# Antibody substitutions against UPF0301 protein DCL40_04080

The target is UPF0301 protein DCL40_04080 from Legionellales: MNIHQLRHQLLVATPSLRDPLFANSVVYIFSHSTTGSQGFILNKLLPTSSSALLTHLKIPLPDNTNLLPPLQLGGPLKQQQAYLLSPSLTASHHRRGPIHVNVHKQAFQKLSHIKQQENMLISLGYASWSAGQLEQEILANDWLIAPYNQTIVFNTPINQRHTKAIELLGIHSHQLTKVCGHA

The starting antibody Fv, numbered sequentially along each chain: VH: EVQLVESGGGLVQPGGSLRLSCAASGFTFSDYDMNWVRQAPGKGLEWVSYIDWFTGETYYADSVKGRFTISRDNAKNSLYLQMNSLRAEDTAVYYCARLSVGSSRTKRGEVLEYWGQGTLVTVSS VL: DIVMTQSPLSLPVTPGEPASISCRSSQSLRLFDLPSKLDWYLQKPGQSPQLLIYLASNRYSGVPDRFSGSGSGTDFTLKISRVEAEDVGVYYCMQNFDLPTFGQGTRLEIK

All structures and binding changes here are computed predictions, not measurements.

## Mutant 1

Should we expect heavy-chain F27H/light-chain F32K to change binding? Yes, the prediction improves, and this mutant becomes the parent sequence.

In CDR-L1, Phe32 lies against target Thr48, Ala52 and Leu124, whereas lysine touches target Leu46 and hydrogen-bonds to the Leu45 backbone. CDR-H1 position 27 makes little contact either way. The antibody shifts, bringing heavy-chain Tyr50 against target Lys78 while heavy-chain Asp52 loses its salt bridge there, so the gain may reflect the new fit as a whole.

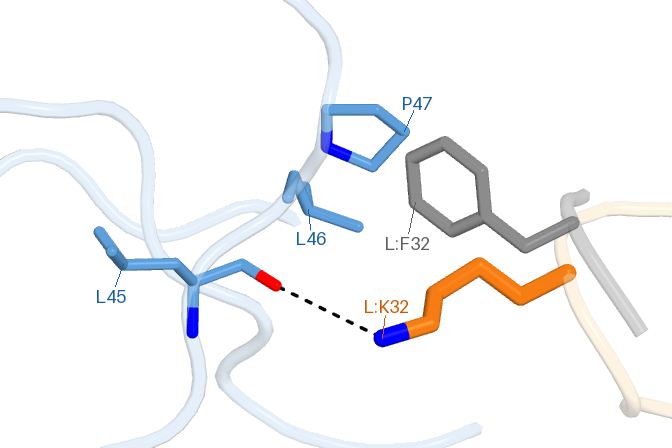
Light-chain F32K near target Leu45, Leu46 and Pro47, with the old side chain gray, the new one orange and the target blue. In every panel, a dashed line is a polar contact in that particular model; the text goes by what most predictions agree on, which may be fewer bonds.

## Mutant 2

How does heavy-chain Y59T/light-chain L34D compare with the parent sequence? Its predicted affinity falls far short.

No reliable complex emerges. In the parent, CDR-H2 Tyr59 hydrogen-bonds to target Gln81, and CDR-L1 Leu34 rests against target Leu21, Pro76 and Gln79. Threonine may be too short for that bond, and aspartate would put charge on a largely nonpolar patch.

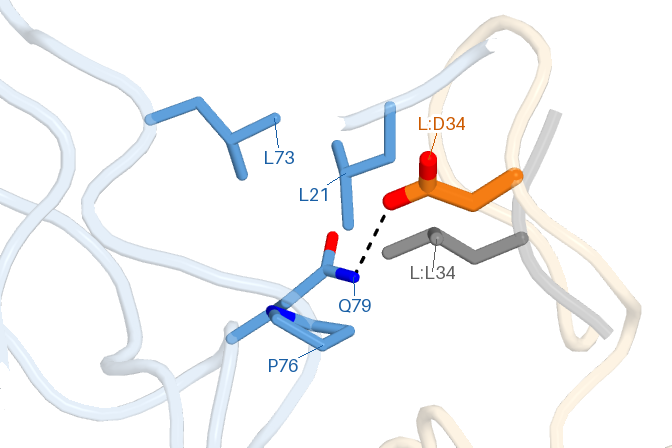
Light-chain L34D near target Leu21, Leu73, Pro76 and Gln79.

## Mutant 3

True or false: heavy-chain K107T/light-chain K37N binds less tightly than the parent sequence? True, it is predicted to bind far less tightly.

Both parental lysines meet the target's backbone: CDR-H3 Lys107 pairs its own backbone with target Ser128 and lies along Ser128, Trp129 and Ser130, while CDR-L1 Lys37 hydrogen-bonds to target Pro76. Shorter side chains may disturb either site, though the mutant's placement is uncertain.

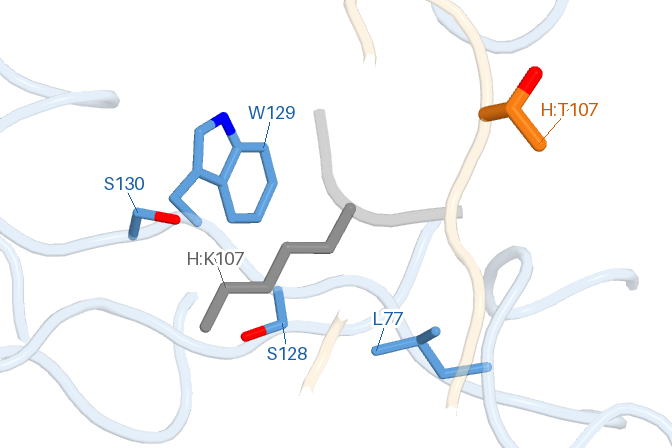
Heavy-chain K107T, overlaid on the parent complex near target Leu77, Ser128, Trp129 and Ser130.

## Mutant 4

Would you expect heavy-chain D31Y/light-chain L31T to help the antibody engage the target? No, it is expected to hinder engagement greatly.

CDR-H1 Asp31 hydrogen-bonds to target Thr35, whereas tyrosine only leans on Ser33 and Thr35. CDR-L1 Leu31 covers target Leu46 and Gln79, whereas threonine just grazes Gln79. Trading away both a polar bond and hydrophobic bulk plausibly explains the drop.

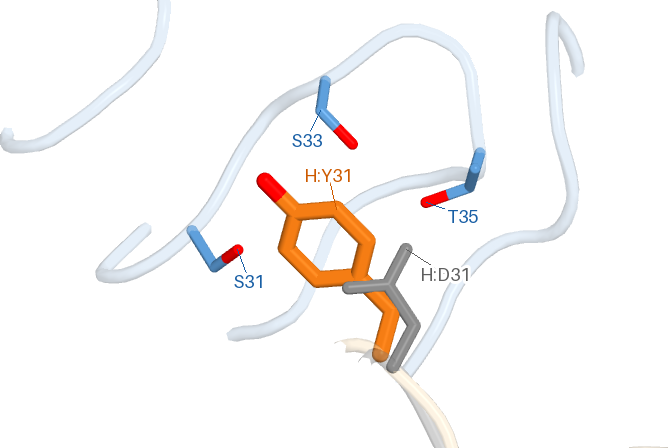
Heavy-chain D31Y near target Ser31, Ser33 and Thr35.

## Mutant 5

With heavy-chain K107L/light-chain F97L, would the antibody hold on more firmly? No, its modelled hold is much weaker.

Leucine removes the charge from heavy-chain Lys107, beside target Ser128, and the ring from CDR-L3 Phe97, which sits against target Gln80. Either loss could matter, and the mutant has no dependable structure to tell them apart.

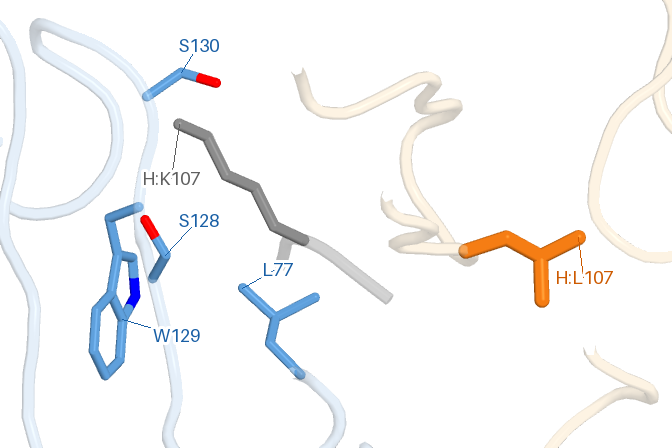
Heavy-chain K107L, overlaid on the parent complex near target Leu77, Ser128, Trp129 and Ser130.

## Mutant 6

Should heavy-chain K107H/G109S be avoided? Yes, predicted binding drops.

In CDR-H3, His107 loses lysine's hold on target Ser128 through Ser130, while Ser109, like glycine, only brushes target Leu77. The salt bridge to target Glu137 passes from heavy-chain Arg105 to Arg108, suggesting that the loop settles into a poorer arrangement.

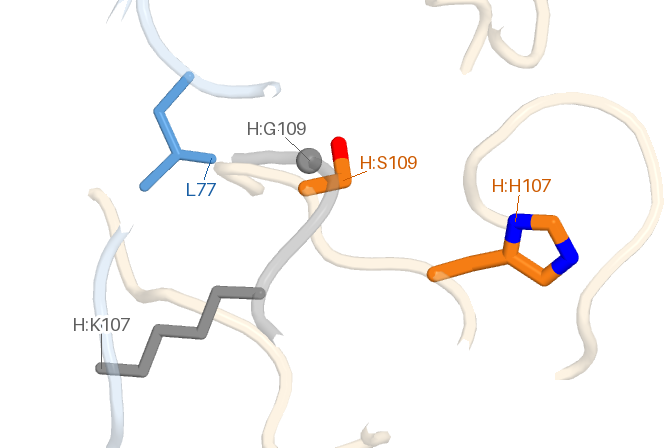
Heavy-chain K107H/G109S near target Leu77, with the parent overlaid.

## Mutant 7

Does heavy-chain K107L/light-chain K32L leave binding intact, or change it? It changes predicted binding for the worse.

Heavy-chain Leu107 keeps none of lysine's contacts. Light-chain Leu32 touches target Leu46 and Pro47, but the hydrogen bond to the Leu45 backbone is gone. The added nonpolar contact apparently fails to repay these losses.

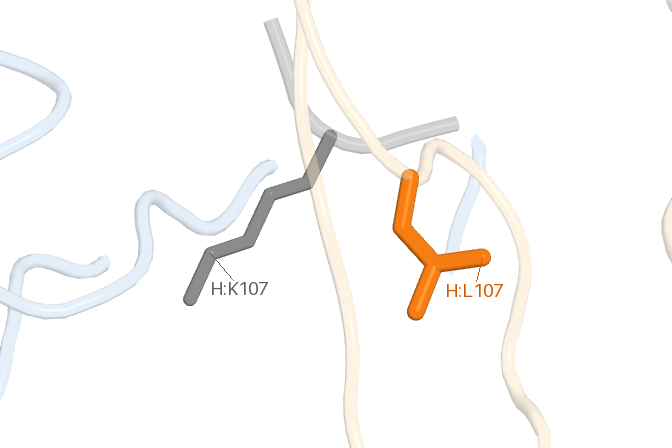
Heavy-chain K107L with the parent overlaid and no target residue near enough to draw.

## Mutant 8

How does the affinity of heavy-chain D33N/K107H compare with that of the parent sequence? It is computed to be far lower.

Neutral asparagine cannot keep the salt bridge between CDR-H1 Asp33 and target Lys78, and no convincing binding position emerges. Mutant 6 shares K107H and suffers less, which points toward the lost charge without isolating it.

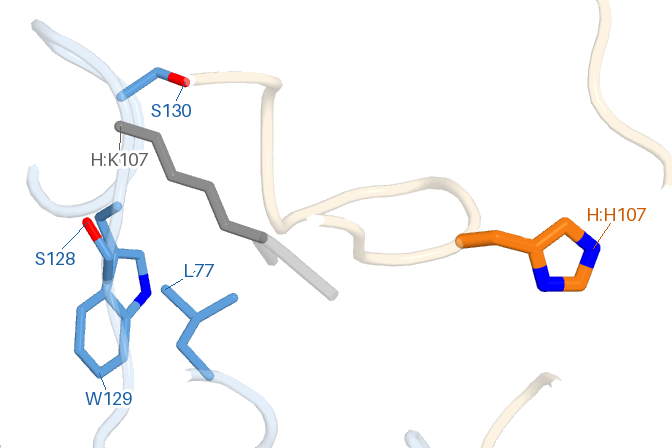
Heavy-chain K107H, overlaid on the parent complex near target Leu77, Ser128, Trp129 and Ser130.

## Mutant 9

True or false: heavy-chain Y50R/light-chain L31F weakens binding? True, and the predicted loss is large.

Replacing CDR-H2 Tyr50 with arginine would put positive charge beside target Lys78, inviting repulsion. Phenylalanine may also crowd the place where light-chain Leu31 meets target Leu46 and Gln79. The mutant's structure is too uncertain to confirm either idea.

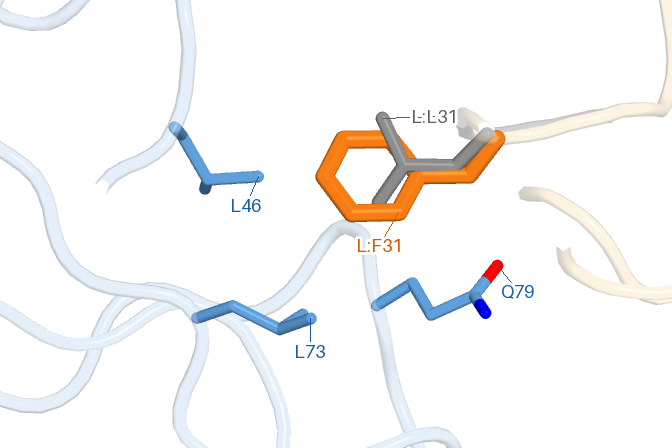
Light-chain L31F, overlaid on the parent complex near target Leu46, Leu73 and Gln79.

## Mutant 10

Would heavy-chain Y50D/R108A with light-chain F97S help engagement? No, predicted engagement suffers badly.

Three large side chains shrink, leaving no credible complex. Alanine cannot reproduce CDR-H3 Arg108's salt bridge to target Asp19 or its reach across Leu21 and Pro76. The rings against target Lys78 and Gln80 also go, so the damage may be cumulative.

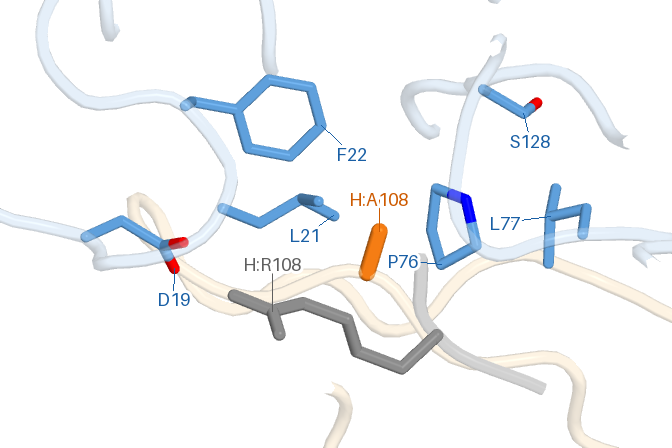
Heavy-chain R108A near target Asp19, Leu21, Phe22 and Pro76.

## Mutant 11

Given heavy-chain T55F/light-chain L34V, would the antibody grip the target more firmly? Yes, the predicted grip is firmer, and both substitutions join the parent sequence.

CDR-H2 Thr55 reaches only target Val103, whereas phenylalanine spans target Phe30, Tyr83, Val101 and Val103. Light-chain Val34 gives up target Leu21 but keeps Pro76 and Gln79, staying nonpolar, unlike the earlier aspartate. Covering the hydrophobic patch with a ring is the likelier benefit, though neither substitution is tested alone.

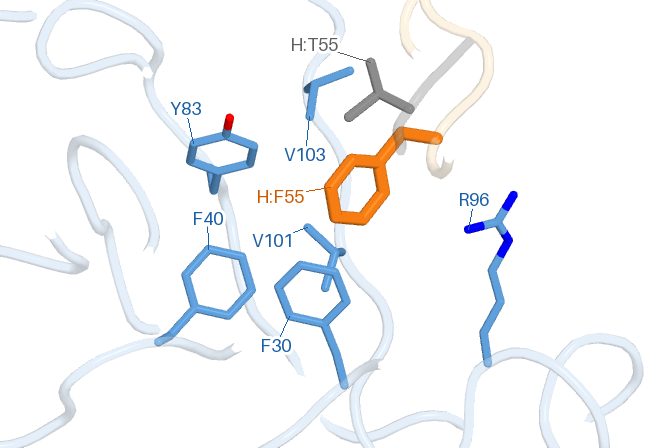
Heavy-chain T55F near target Phe30, Tyr83, Val101 and Val103.

## Mutant 12

Is heavy-chain S30G/D31E/G109S one to avoid? Yes, computed binding declines.

The substituted residues' contacts do not explain why: position 30 still makes no steady contact, Glu31 keeps the bond to target Thr35, and position 109 still skims target Leu77. Elsewhere, heavy-chain Arg105 loses its salt bridge to target Glu137, as in the other G109S mutant, hinting that glycine helps shape CDR-H3.

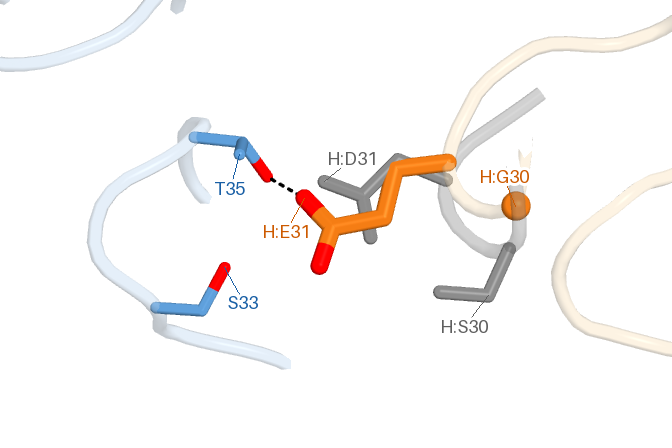
Heavy-chain S30G/D31E near target Ser33 and Thr35.

## Mutant 13

Should we expect heavy-chain H27F/D31E/F54Y to leave binding intact, or change it? It changes predicted binding for the better, giving a new parent sequence.

CDR-H2 Tyr54 keeps phenylalanine's contacts with target Phe30 and Ser31, adds a hydrogen bond to the Phe30 backbone, and gains packing and a backbone-mediated bond with target Arg96. On the heavy chain, restored Phe27 makes no steady contact, Glu31 still bonds to target Thr35, and Ser103 gains a bond to target Gln133. Tyrosine's hydroxyl is a plausible contributor, but its effect is not isolated.

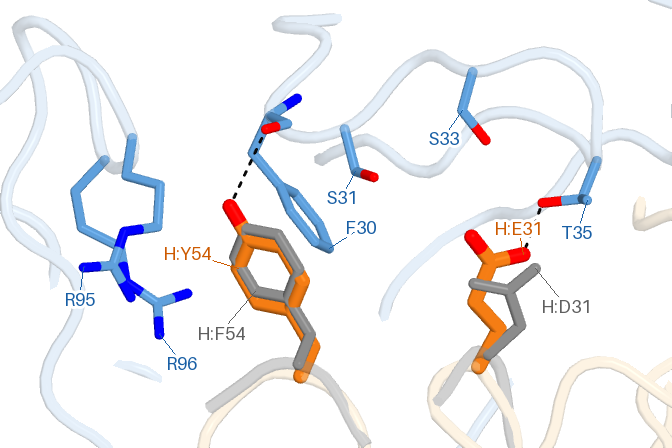
Heavy-chain D31E/F54Y near target Phe30, Ser31, Thr35 and Arg96.

## Mutant 14

How does heavy-chain E57Q/S104V with light-chain D33W measure up to the parent sequence? Its predicted affinity falls short.

CDR-H3 Ser104 nestles against target Phe22, Pro76 and Ala127 and hydrogen-bonds to the Ser128 backbone. Valine, branched and lacking a hydroxyl, loses all of this, while CDR-H2 Gln57 lets go of target His104. CDR-L1 Trp33 covers target Pro20, Leu21, Lys44 and Leu73, much more than aspartate does, but apparently cannot compensate.

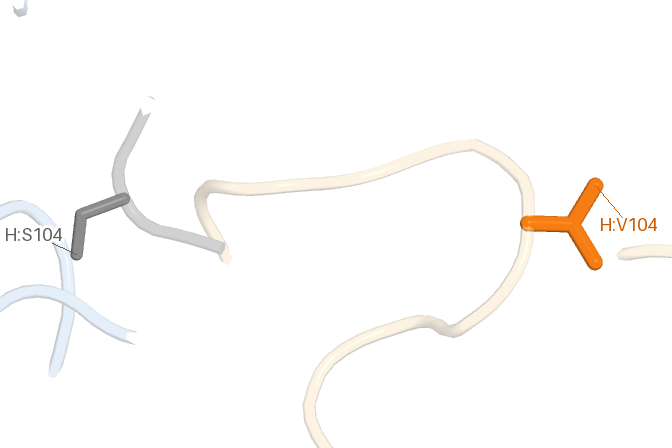
Heavy-chain S104V with the parent overlaid and no target residue near enough to draw.

## Mutant 15

True or false: heavy-chain Y54H/R108K binds less tightly than the parent sequence? True, its modelled binding is weaker.

Of tyrosine's contacts, heavy-chain His54 retains only packing against target Phe30. Heavy-chain Lys108 preserves the salt bridge to target Asp19 but loses Leu21 and Pro76, suggesting that arginine contributes shape as well as charge.

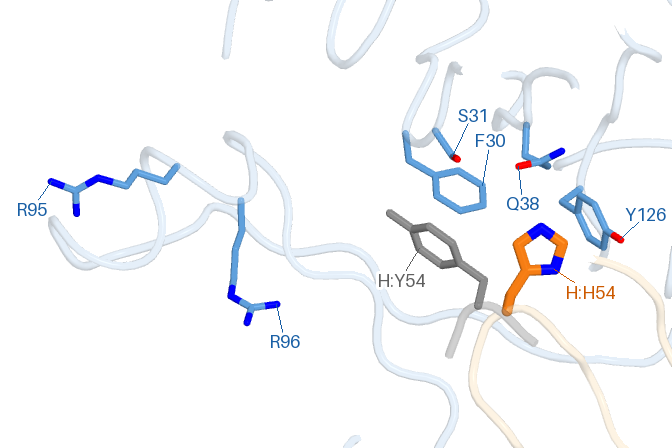
Heavy-chain Y54H near target Phe30, Ser31, Gln38 and Arg96.

## What this target wants

The best design is mutant 13, predicted to bind far better than the start. It carries heavy-chain D31E/F54Y/T55F and light-chain F32K/L34V: VH: EVQLVESGGGLVQPGGSLRLSCAASGFTFSEYDMNWVRQAPGKGLEWVSYIDWYFGETYYADSVKGRFTISRDNAKNSLYLQMNSLRAEDTAVYYCARLSVGSSRTKRGEVLEYWGQGTLVTVSS VL: DIVMTQSPLSLPVTPGEPASISCRSSQSLRLKDVPSKLDWYLQKPGQSPQLLIYLASNRYSGVPDRFSGSGSGTDFTLKISRVEAEDVGVYYCMQNFDLPTFGQGTRLEIK

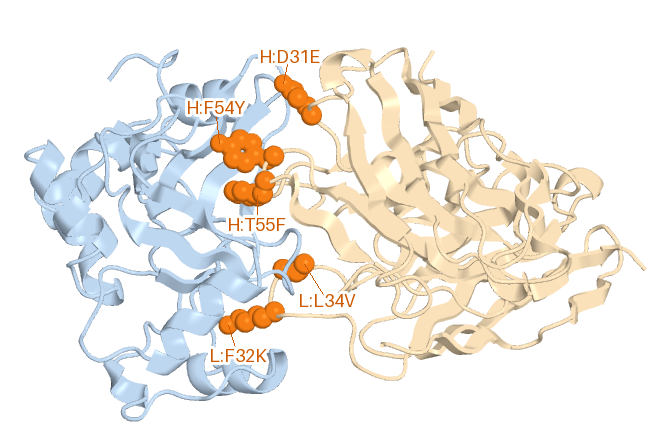
The final complex, with the target pale blue, the antibody pale orange and side chains that differ from the start as orange spheres.

Because every mutant combines substitutions, preferences at single positions are inferences. In the heavy chain, the predictions favor aromatic Tyr54 and Phe55 around target Phe30, acidic Asp33 and aromatic Tyr50 at target Lys78, Tyr59 reaching target Gln81, and a hydrogen-bonding acid at position 31 for target Thr35.

In CDR-H3, they favor small, polar Ser104 against the target's Ser128 backbone, with Arg105 and Arg108 facing the acidic group of target Asp19, Glu137 and Asp142. Keeping heavy-chain Lys107 and Gly109 is also favored, although neither is among the final steady contacts. In the light chain, they favor aliphatic Leu31 and Val34, hydrogen-bonding Lys37 and aromatic Phe97 along the target loop from Pro76 to Gln80.

The predictions disfavor positive charge beside target Lys78, negative charge against target Leu21 and Pro76, shrinking the large contact residues, and giving up hydrogen bonds for bulk alone.